Mutating a minibinder against a UspA-related protein

An arginine just ahead of a greasy beta strand was the landmark of this site on the target, a universal stress protein UspA-related nucleotide-binding protein from Acidithiobacillaceae.

Target sequence: MFHRILLAADGSAASEAAVHEAFQLAQHSSEALHIVTVVDVYGAYYATPESIRFLQAEGHKLLQDLQTRAQSKGISVQTRLLETDVGGKHISDILLAEAERVQAQLIVVGSHGWRGMRKLLIGSVAQAVCQQAHCSVLVARS

Starting 69-residue minibinder: MARDPFDDPDFYEIELREADPDNPLLLAVKKSPRYKELKKRYGFELFLSEDGEVAAVAPDGRFIVFRLD

Here is the predicted structure of the unmutated complex.
């Protein structure tokens, strides 16, 4: 089974499906589940320092909620808030770098749903992670 | 922040195909302990993407782009 799992969460419904999958898999893991969220602070043409702090606080609140929920199920977790930067890196690049840093065997992300006839619709972040990751990627169904 | 997929130009379709049964990556994944347990526990089946990646897909549509480590 997978033992080093990175969960990417953003508080959406698709993200909630990914949380559920990651928690199920982590119950069979000997290592901590890594939970990350990426805050887009550099989209900031419209951002003030106050709006950036709000986004950071919402990210920390999400991670704290997920940590509490994981602990109630006996799952050891490590959480990390990640931020975009002025270098213009995509959210997927940030997730991929974190997966390398923690030597993840599996990255868990959400999707927007299933289309019949063996077709899936996924967002650009999930697509880029699927294409570029050196480890397995689980795309959860919402 | 989720967008309606029909209004978002950044949405992608992944098309899955039945694999050539002799594909070397498919054969290697079939032998892996991780895939065998995923199939037994969750019913994953193997496909190839258009790009030649191995995808394990559960009956409920969740999927894993599978890589050997």
């Amino acid at each position: 089974m997978f033992h080093r799992i990175l969960l990417a969460a953003d508080g959406s419904a698709a993200s909630e499906a990914a949380v559920h999958e990651a928690f199920q898999l982590a119950q069979h893991s000997s290592e901590a589940l890594h939970i990350v969220t990426v805050v887009d602070v550099y989209g900031a043409y419209y951002a003030t320092p106050e709006s950036i702090r709000f986004l950071q606080a919402e990210g920390h609140k999400l991670l704290q909620d997920l940590q509490t929920r994981a602990q109630s199920k006996g799952i050891s977790v490590q959480t990390r808030l990640l931020e975009t930067d002025v270098g213009g890196k995509h959210i997927s690049d940030i997730l991929l770098a974190e997966a390398e840093r923690v030597q993840a065997q599996l990255i868990v992300v959400g999707s927007h749903g299933w289309r019949g006839m063996r077709k899936l619709l996924i967002g650009s972040v999930a697509q880029a992670v699927c294409q570029q990751a050196h480890c397995s990627v689980l795309v959860a169904r919402s | 922040m989720a967008r309606d997929p029909f209004d978002d130009p950044d949405f992608y379709e992944i098309e899955l195909r039945e694999a050539d049964p002799d594909n070397p990556l498919l054969l290697a994944v079939k032998k892996s302990p991780r895939y065998k347990e995923l199939k037994k526990r969750y019913g994953f089946e193997l496909f190839l993407s258009e790009d030649g990646e191995v995808a394990a897909v559960a009956p409920d549509g969740r999927f894993i782009v599978f890589r050997l480590d």

Every structure and binding change here was a computer prediction, not an experimental observation. The binder's first strand paired with the target from that arginine, Arg118, through Ile122, while its fourth paired with target Val137 and Val139. All mutations were in the binder, each trial starting from, and judged against, the best design so far.

1. The first trial examined Leu16Asp with Phe63Leu, and predicted binding was greatly diminished. Binder Leu16, on the first strand, had rested against target Arg118, and Phe63, on the fourth, against target Leu120, Ile122 and Val139. No reliable complex emerged, perhaps because both mutations removed nonpolar surface.

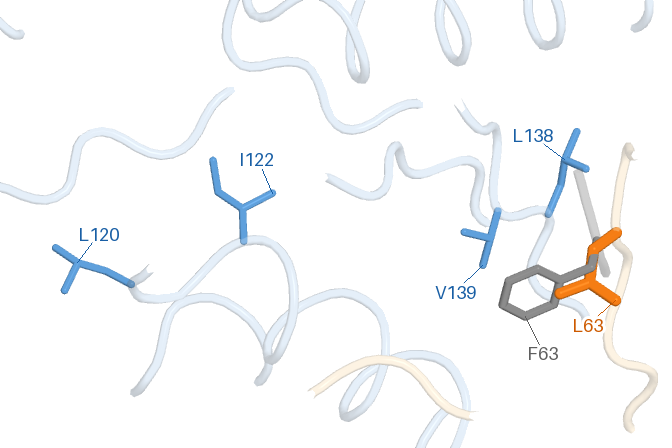
Phe63Leu near target Leu120, Ile122, Leu138 and Val139, with the old side chain gray, the new one orange and target residues blue. In every panel, a dashed line is a polar contact in that particular model; the text follows the consensus of the predictions, so the two can differ.

2. For modelled binding, Phe63Glu with Asp69Glu was severely detrimental. The binder's terminal Asp69 had only grazed target Gln105, so the likelier cause was a charge placed in the hydrophobic patch that Phe63 had covered. The variant's placement was uncertain.

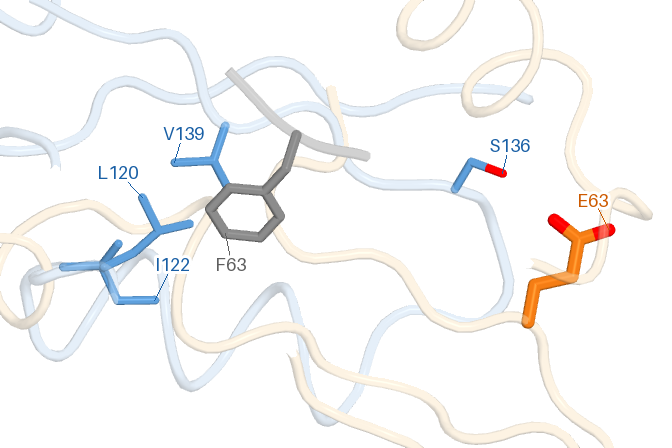
Phe63Glu laid onto the earlier pose, near target Leu120, Ile122 and Val139.

3. What Ile14Trp with Ile64Tyr did to predicted binding was weaken it sharply. Binder Ile14 had touched target Ile122, and Ile64 target Leu138. Bulky rings may have crowded the two paired strands, though there was no trustworthy structure to confirm it.

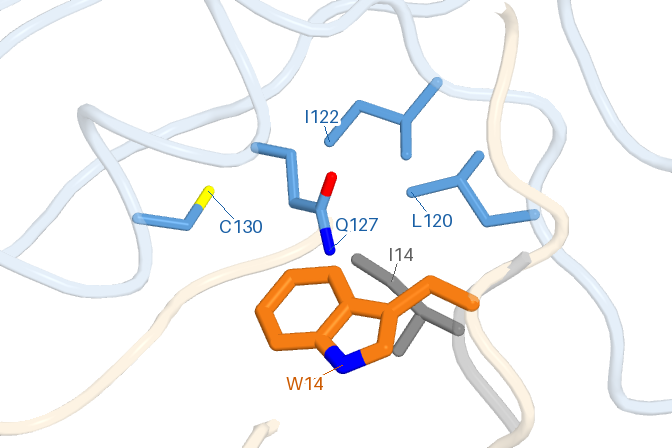
Ile14Trp beside target Leu120, Ile122, Gln127 and Cys130.

4. The Arg17Asp and Arg34Asp variant showed poorer computed binding. Binder Arg17 had hardly reached target Arg118, but Arg34, on the second helix, had hydrogen-bonded to target Gln105 and the Met1 backbone while lying against Phe2. The new contacts were unresolved; aspartate may have been too short to reach.

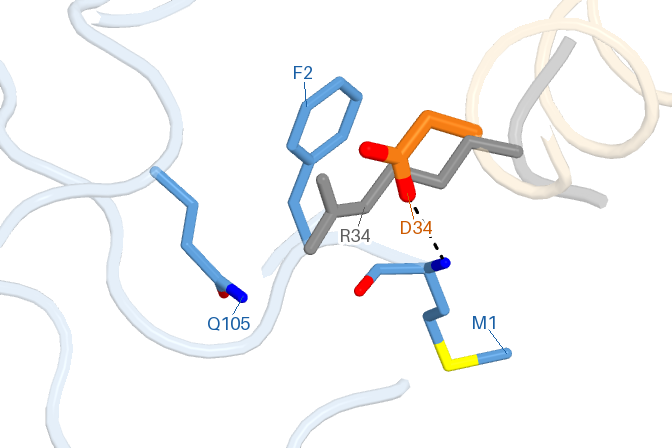
Arg34Asp beside target Met1, Phe2 and Gln105.

5. In simulations, the Ile14Met and Leu16Ile variant was predicted to bind about as favorably as the best design so far, and was not kept. Both backbone hydrogen bonds, to target Leu120 and Arg118, survived. Binder Met14 leaned on target Leu120 instead of Ile122, and Ile16 added a Leu120 contact, suggesting room for similarly sized hydrophobic side chains.

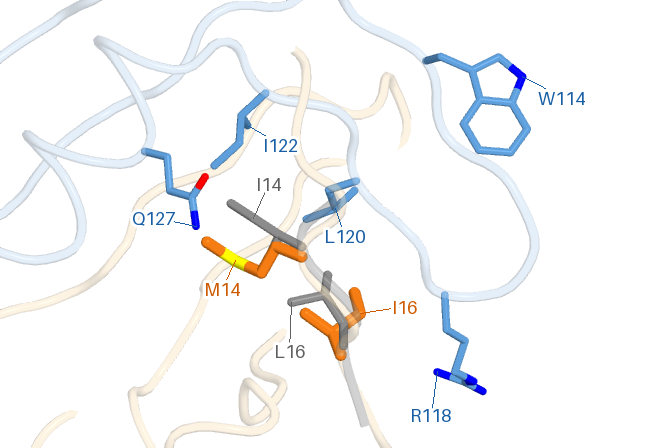
Ile14Met and Leu16Ile near target Arg118, Leu120 and Ile122.

6. This trial examined Tyr12Arg with Arg67Lys, and predicted binding was diminished. Binder Tyr12 had contacted target Ser124 and Gln127, while Arg67, near the binder's tail, had hydrogen-bonded to the backbones of target Cys130, Ala133 and Cys135. Lysine probably could not match arginine's spread of donors, but the complex was too uncertain to tell.

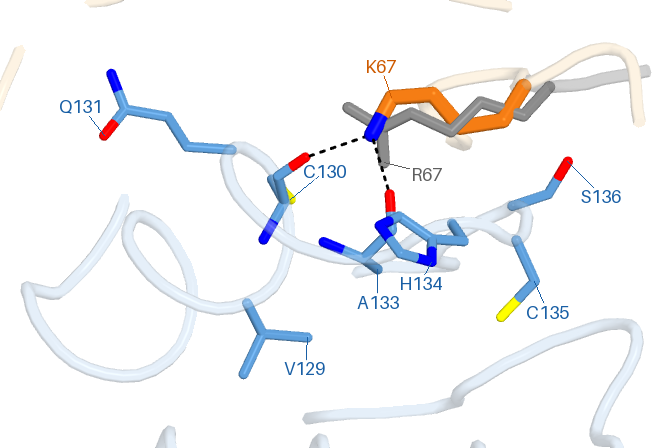
Arg67Lys near target Cys130, Ala133, His134 and Cys135.

7. As far as computed binding went, Glu37Phe with Ile64Tyr was strongly detrimental. Binder Glu37, on the second helix, had lain against target Met1, and Ile64 against target Leu138. Again a Tyr64 variant found no convincing fit, which cast suspicion on that ring without isolating it.

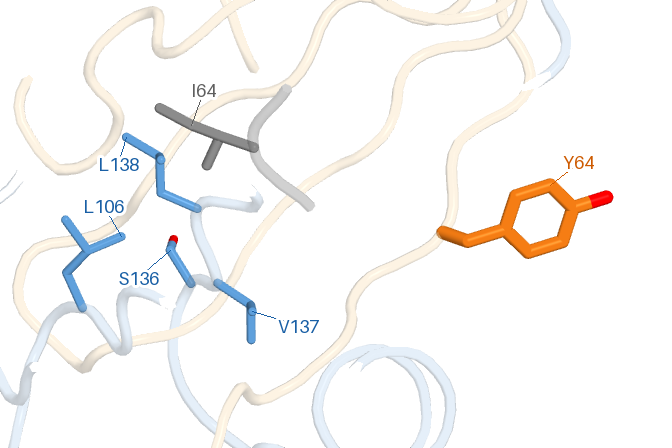
Ile64Tyr laid onto the earlier pose, near target Leu106, Val137 and Leu138.

8. The predicted effect of Leu16Glu with Asp69Leu was to weaken binding. Binder Asp69 had made little contact, whereas Leu16 had nestled against target Arg118. Glutamate might seem a natural partner for arginine, but no dependable complex formed, hinting that nonpolar contact mattered more there.

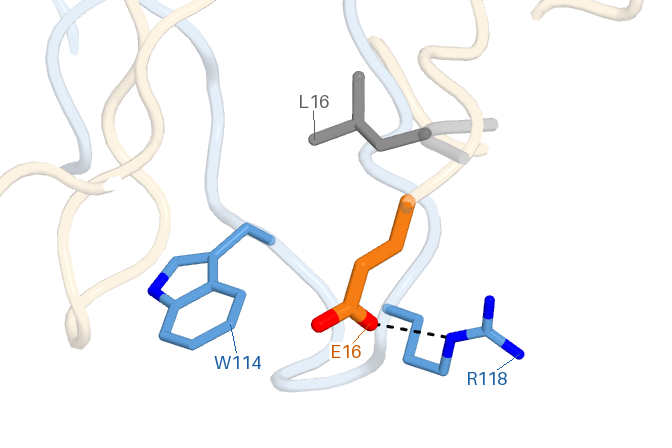
Leu16Glu beside target Trp114 and Arg118.

9. The Leu16Tyr and Glu37Asp variant showed poorer modelled binding. Tyrosine may have fitted awkwardly beside target Arg118, or the shorter aspartate may have lost target Met1. With the binder's position unsettled, neither idea could be checked.

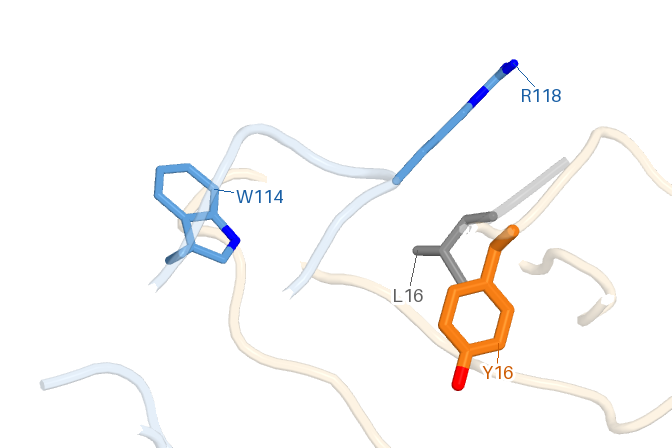
Leu16Tyr beside target Trp114 and Arg118.

10. In simulations, the Tyr42Leu and Val65Thr variant was computed to bind far less favorably than the best design so far, still the starting sequence. Binder loop residue Tyr42 had merely brushed the target, while Val65 had touched target Cys130 and paired with the Val137 backbone. A hydroxyl may have disturbed that nonpolar seam, although no clear arrangement emerged.

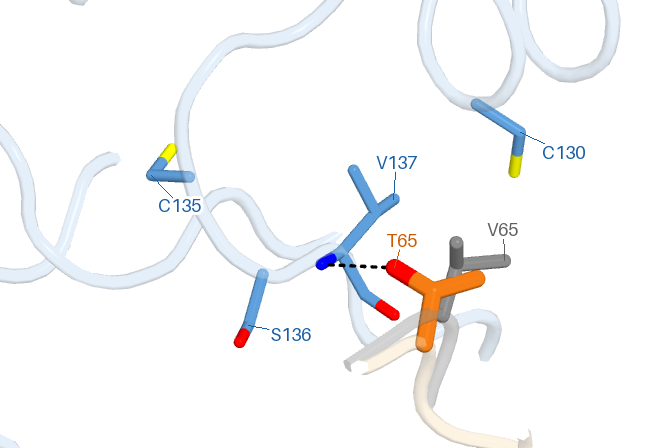
Val65Thr near target Cys130, Cys135, Ser136 and Val137.

11. This trial examined Glu13Ile with Arg62Ser, and predicted binding was greatly enhanced. On the first strand, binder Ile13 kept contact with target Leu121 and added Lys119. On the fourth, Ser62 traded a salt bridge with target Glu21 for a hydrogen bond to the Arg141 backbone. Binder Tyr42 now bonded to that glutamate, Glu45 formed a salt bridge with target Arg115, and Val57 reached target Leu120, though Arg41 lost its bond to target His28. The small serine may have let the interface resettle, but the credit belonged to the pair, and both were carried forward.

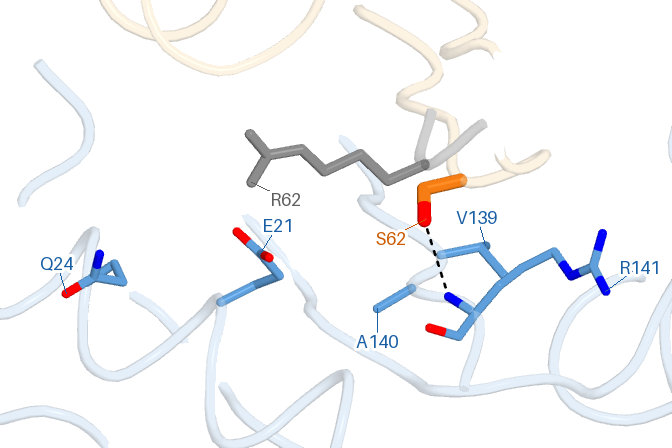
Arg62Ser near target Glu21, Gln24 and Arg141.

12. For computed binding, Tyr12Arg with Ile14Leu was beneficial, and both were kept. Binder Arg12 retained tyrosine's contacts, while Leu14 touched target Leu120 as well as Ile122, possibly covering that greasy strand better. Binder Ile13 lost contact with target Leu121. In hindsight, Arg67Lys looked the likelier problem in trial 6.

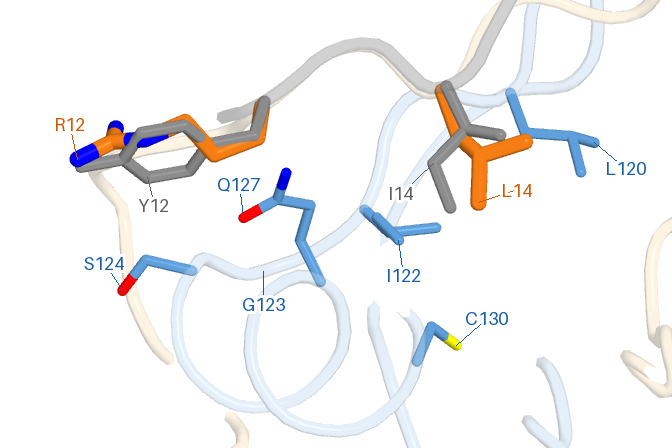
Tyr12Arg and Ile14Leu near target Leu120, Ile122, Ser124 and Gln127.

13. What Pro5Ile with Ile64Gln did to predicted binding was weaken it greatly. Pro5, in the binder's N-terminal loop, had sat against target Asp10 and Ile91, and Ile64 now lay among target Phe2, Leu106 and Leu138. The variant could not be placed reliably; a looser loop or an amide in that hydrophobic cluster could have been responsible.

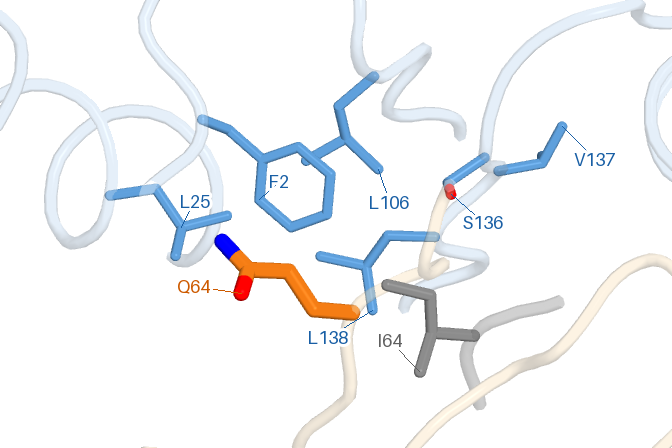
Ile64Gln laid onto the earlier pose, near target Phe2, Leu106 and Leu138.

14. The Asp8Glu and Leu38Arg variant showed much poorer modelled binding. Binder loop residue Asp8 had hydrogen-bonded to target Ser124, and helical Leu38 had skimmed target Phe2 and Leu25. Extra length may have spoiled that bond, or a charge may have suited those nonpolar neighbors badly, but the new geometry was unclear.

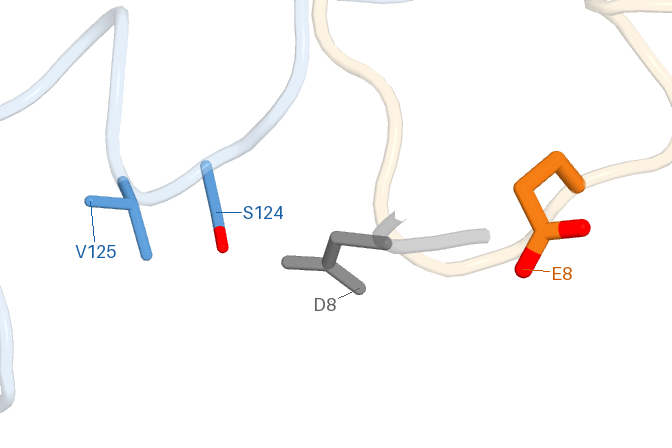
Asp8Glu laid onto the earlier pose, near target Ser124 and Val125.

15. In simulations, the Arg34Glu and Tyr42Met variant was predicted to bind more favorably than the best design so far, and replaced it. Despite the reversed charge, binder Glu34 still touched target Met1 and Phe2 and bonded to the Met1 backbone. Binder Pro33 gained contact with target Met1, and Glu37 a hydrogen bond to target His28. However, Met42 lost tyrosine's bond to target Glu21 and Val65 slipped off target Cys130, so the contacts did not clearly explain the gain.

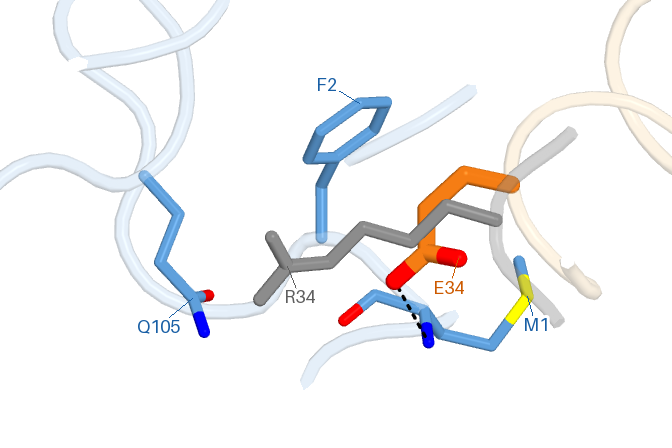
Arg34Glu beside target Met1, Phe2 and Gln105.

16. This trial examined Phe6Leu with Glu34Met, and predicted binding was greatly diminished. Binder Phe6 had reached from its loop into a pocket of target Ala8, Ala9, Asp10, Leu95 and Val125, whereas leucine only grazed target Leu121. Binder Met34 touched target Phe2 and Leu106 but lost the Met1 hydrogen bond. The emptied pocket seemed the larger loss, though neither mutation was tested alone.

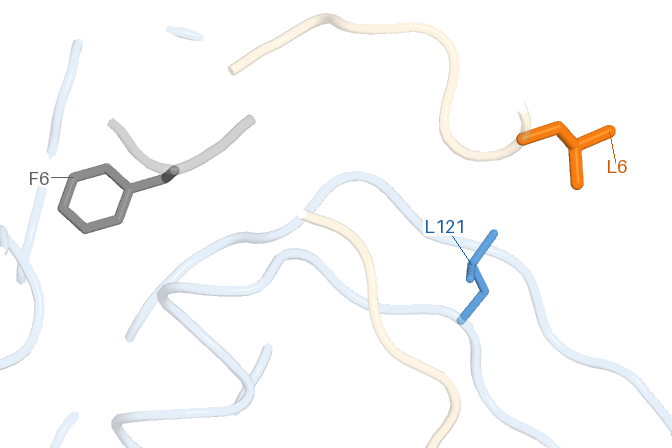
Phe6Leu near target Leu121, with the old binder laid onto the new pose.

The overall best design came from trial 15 and was predicted to bind far better than the start. It carried Tyr12Arg, Glu13Ile, Ile14Leu, Arg34Glu, Tyr42Met and Arg62Ser.

Final sequence: MARDPFDDPDFRILELREADPDNPLLLAVKKSPEYKELKKRMGFELFLSEDGEVAAVAPDGSFIVFRLD

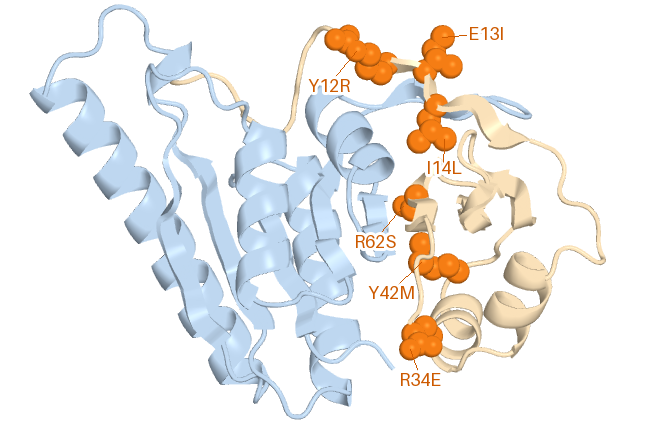
The final complex, with the target pale blue, the binder pale orange and side chains that differ from the start as orange spheres.

The predictions favored a binder that paired with both target strands and covered their hydrophobic side chains. That meant medium-sized nonpolar residues at binder positions 14 and 16, plus Phe63, Ile64 and Val65. Around this core, they favored keeping Phe6 in its pocket, Asp8 beside target Ser124 and Arg67 against the target backbone. A hydrophobic residue at 13 with a small polar one at 62 gave the largest predicted gain, and position 34 appeared to suit a hydrogen-bonding side chain of either charge, given enough reach.

The predictions disfavored acidic residues at 16 or 63, polar ones at 64 or 65, large rings at 14, 16 or 64, and shrinking Phe6 or Phe63 to leucine. Because every trial changed two residues, each of these preferences remained an inference.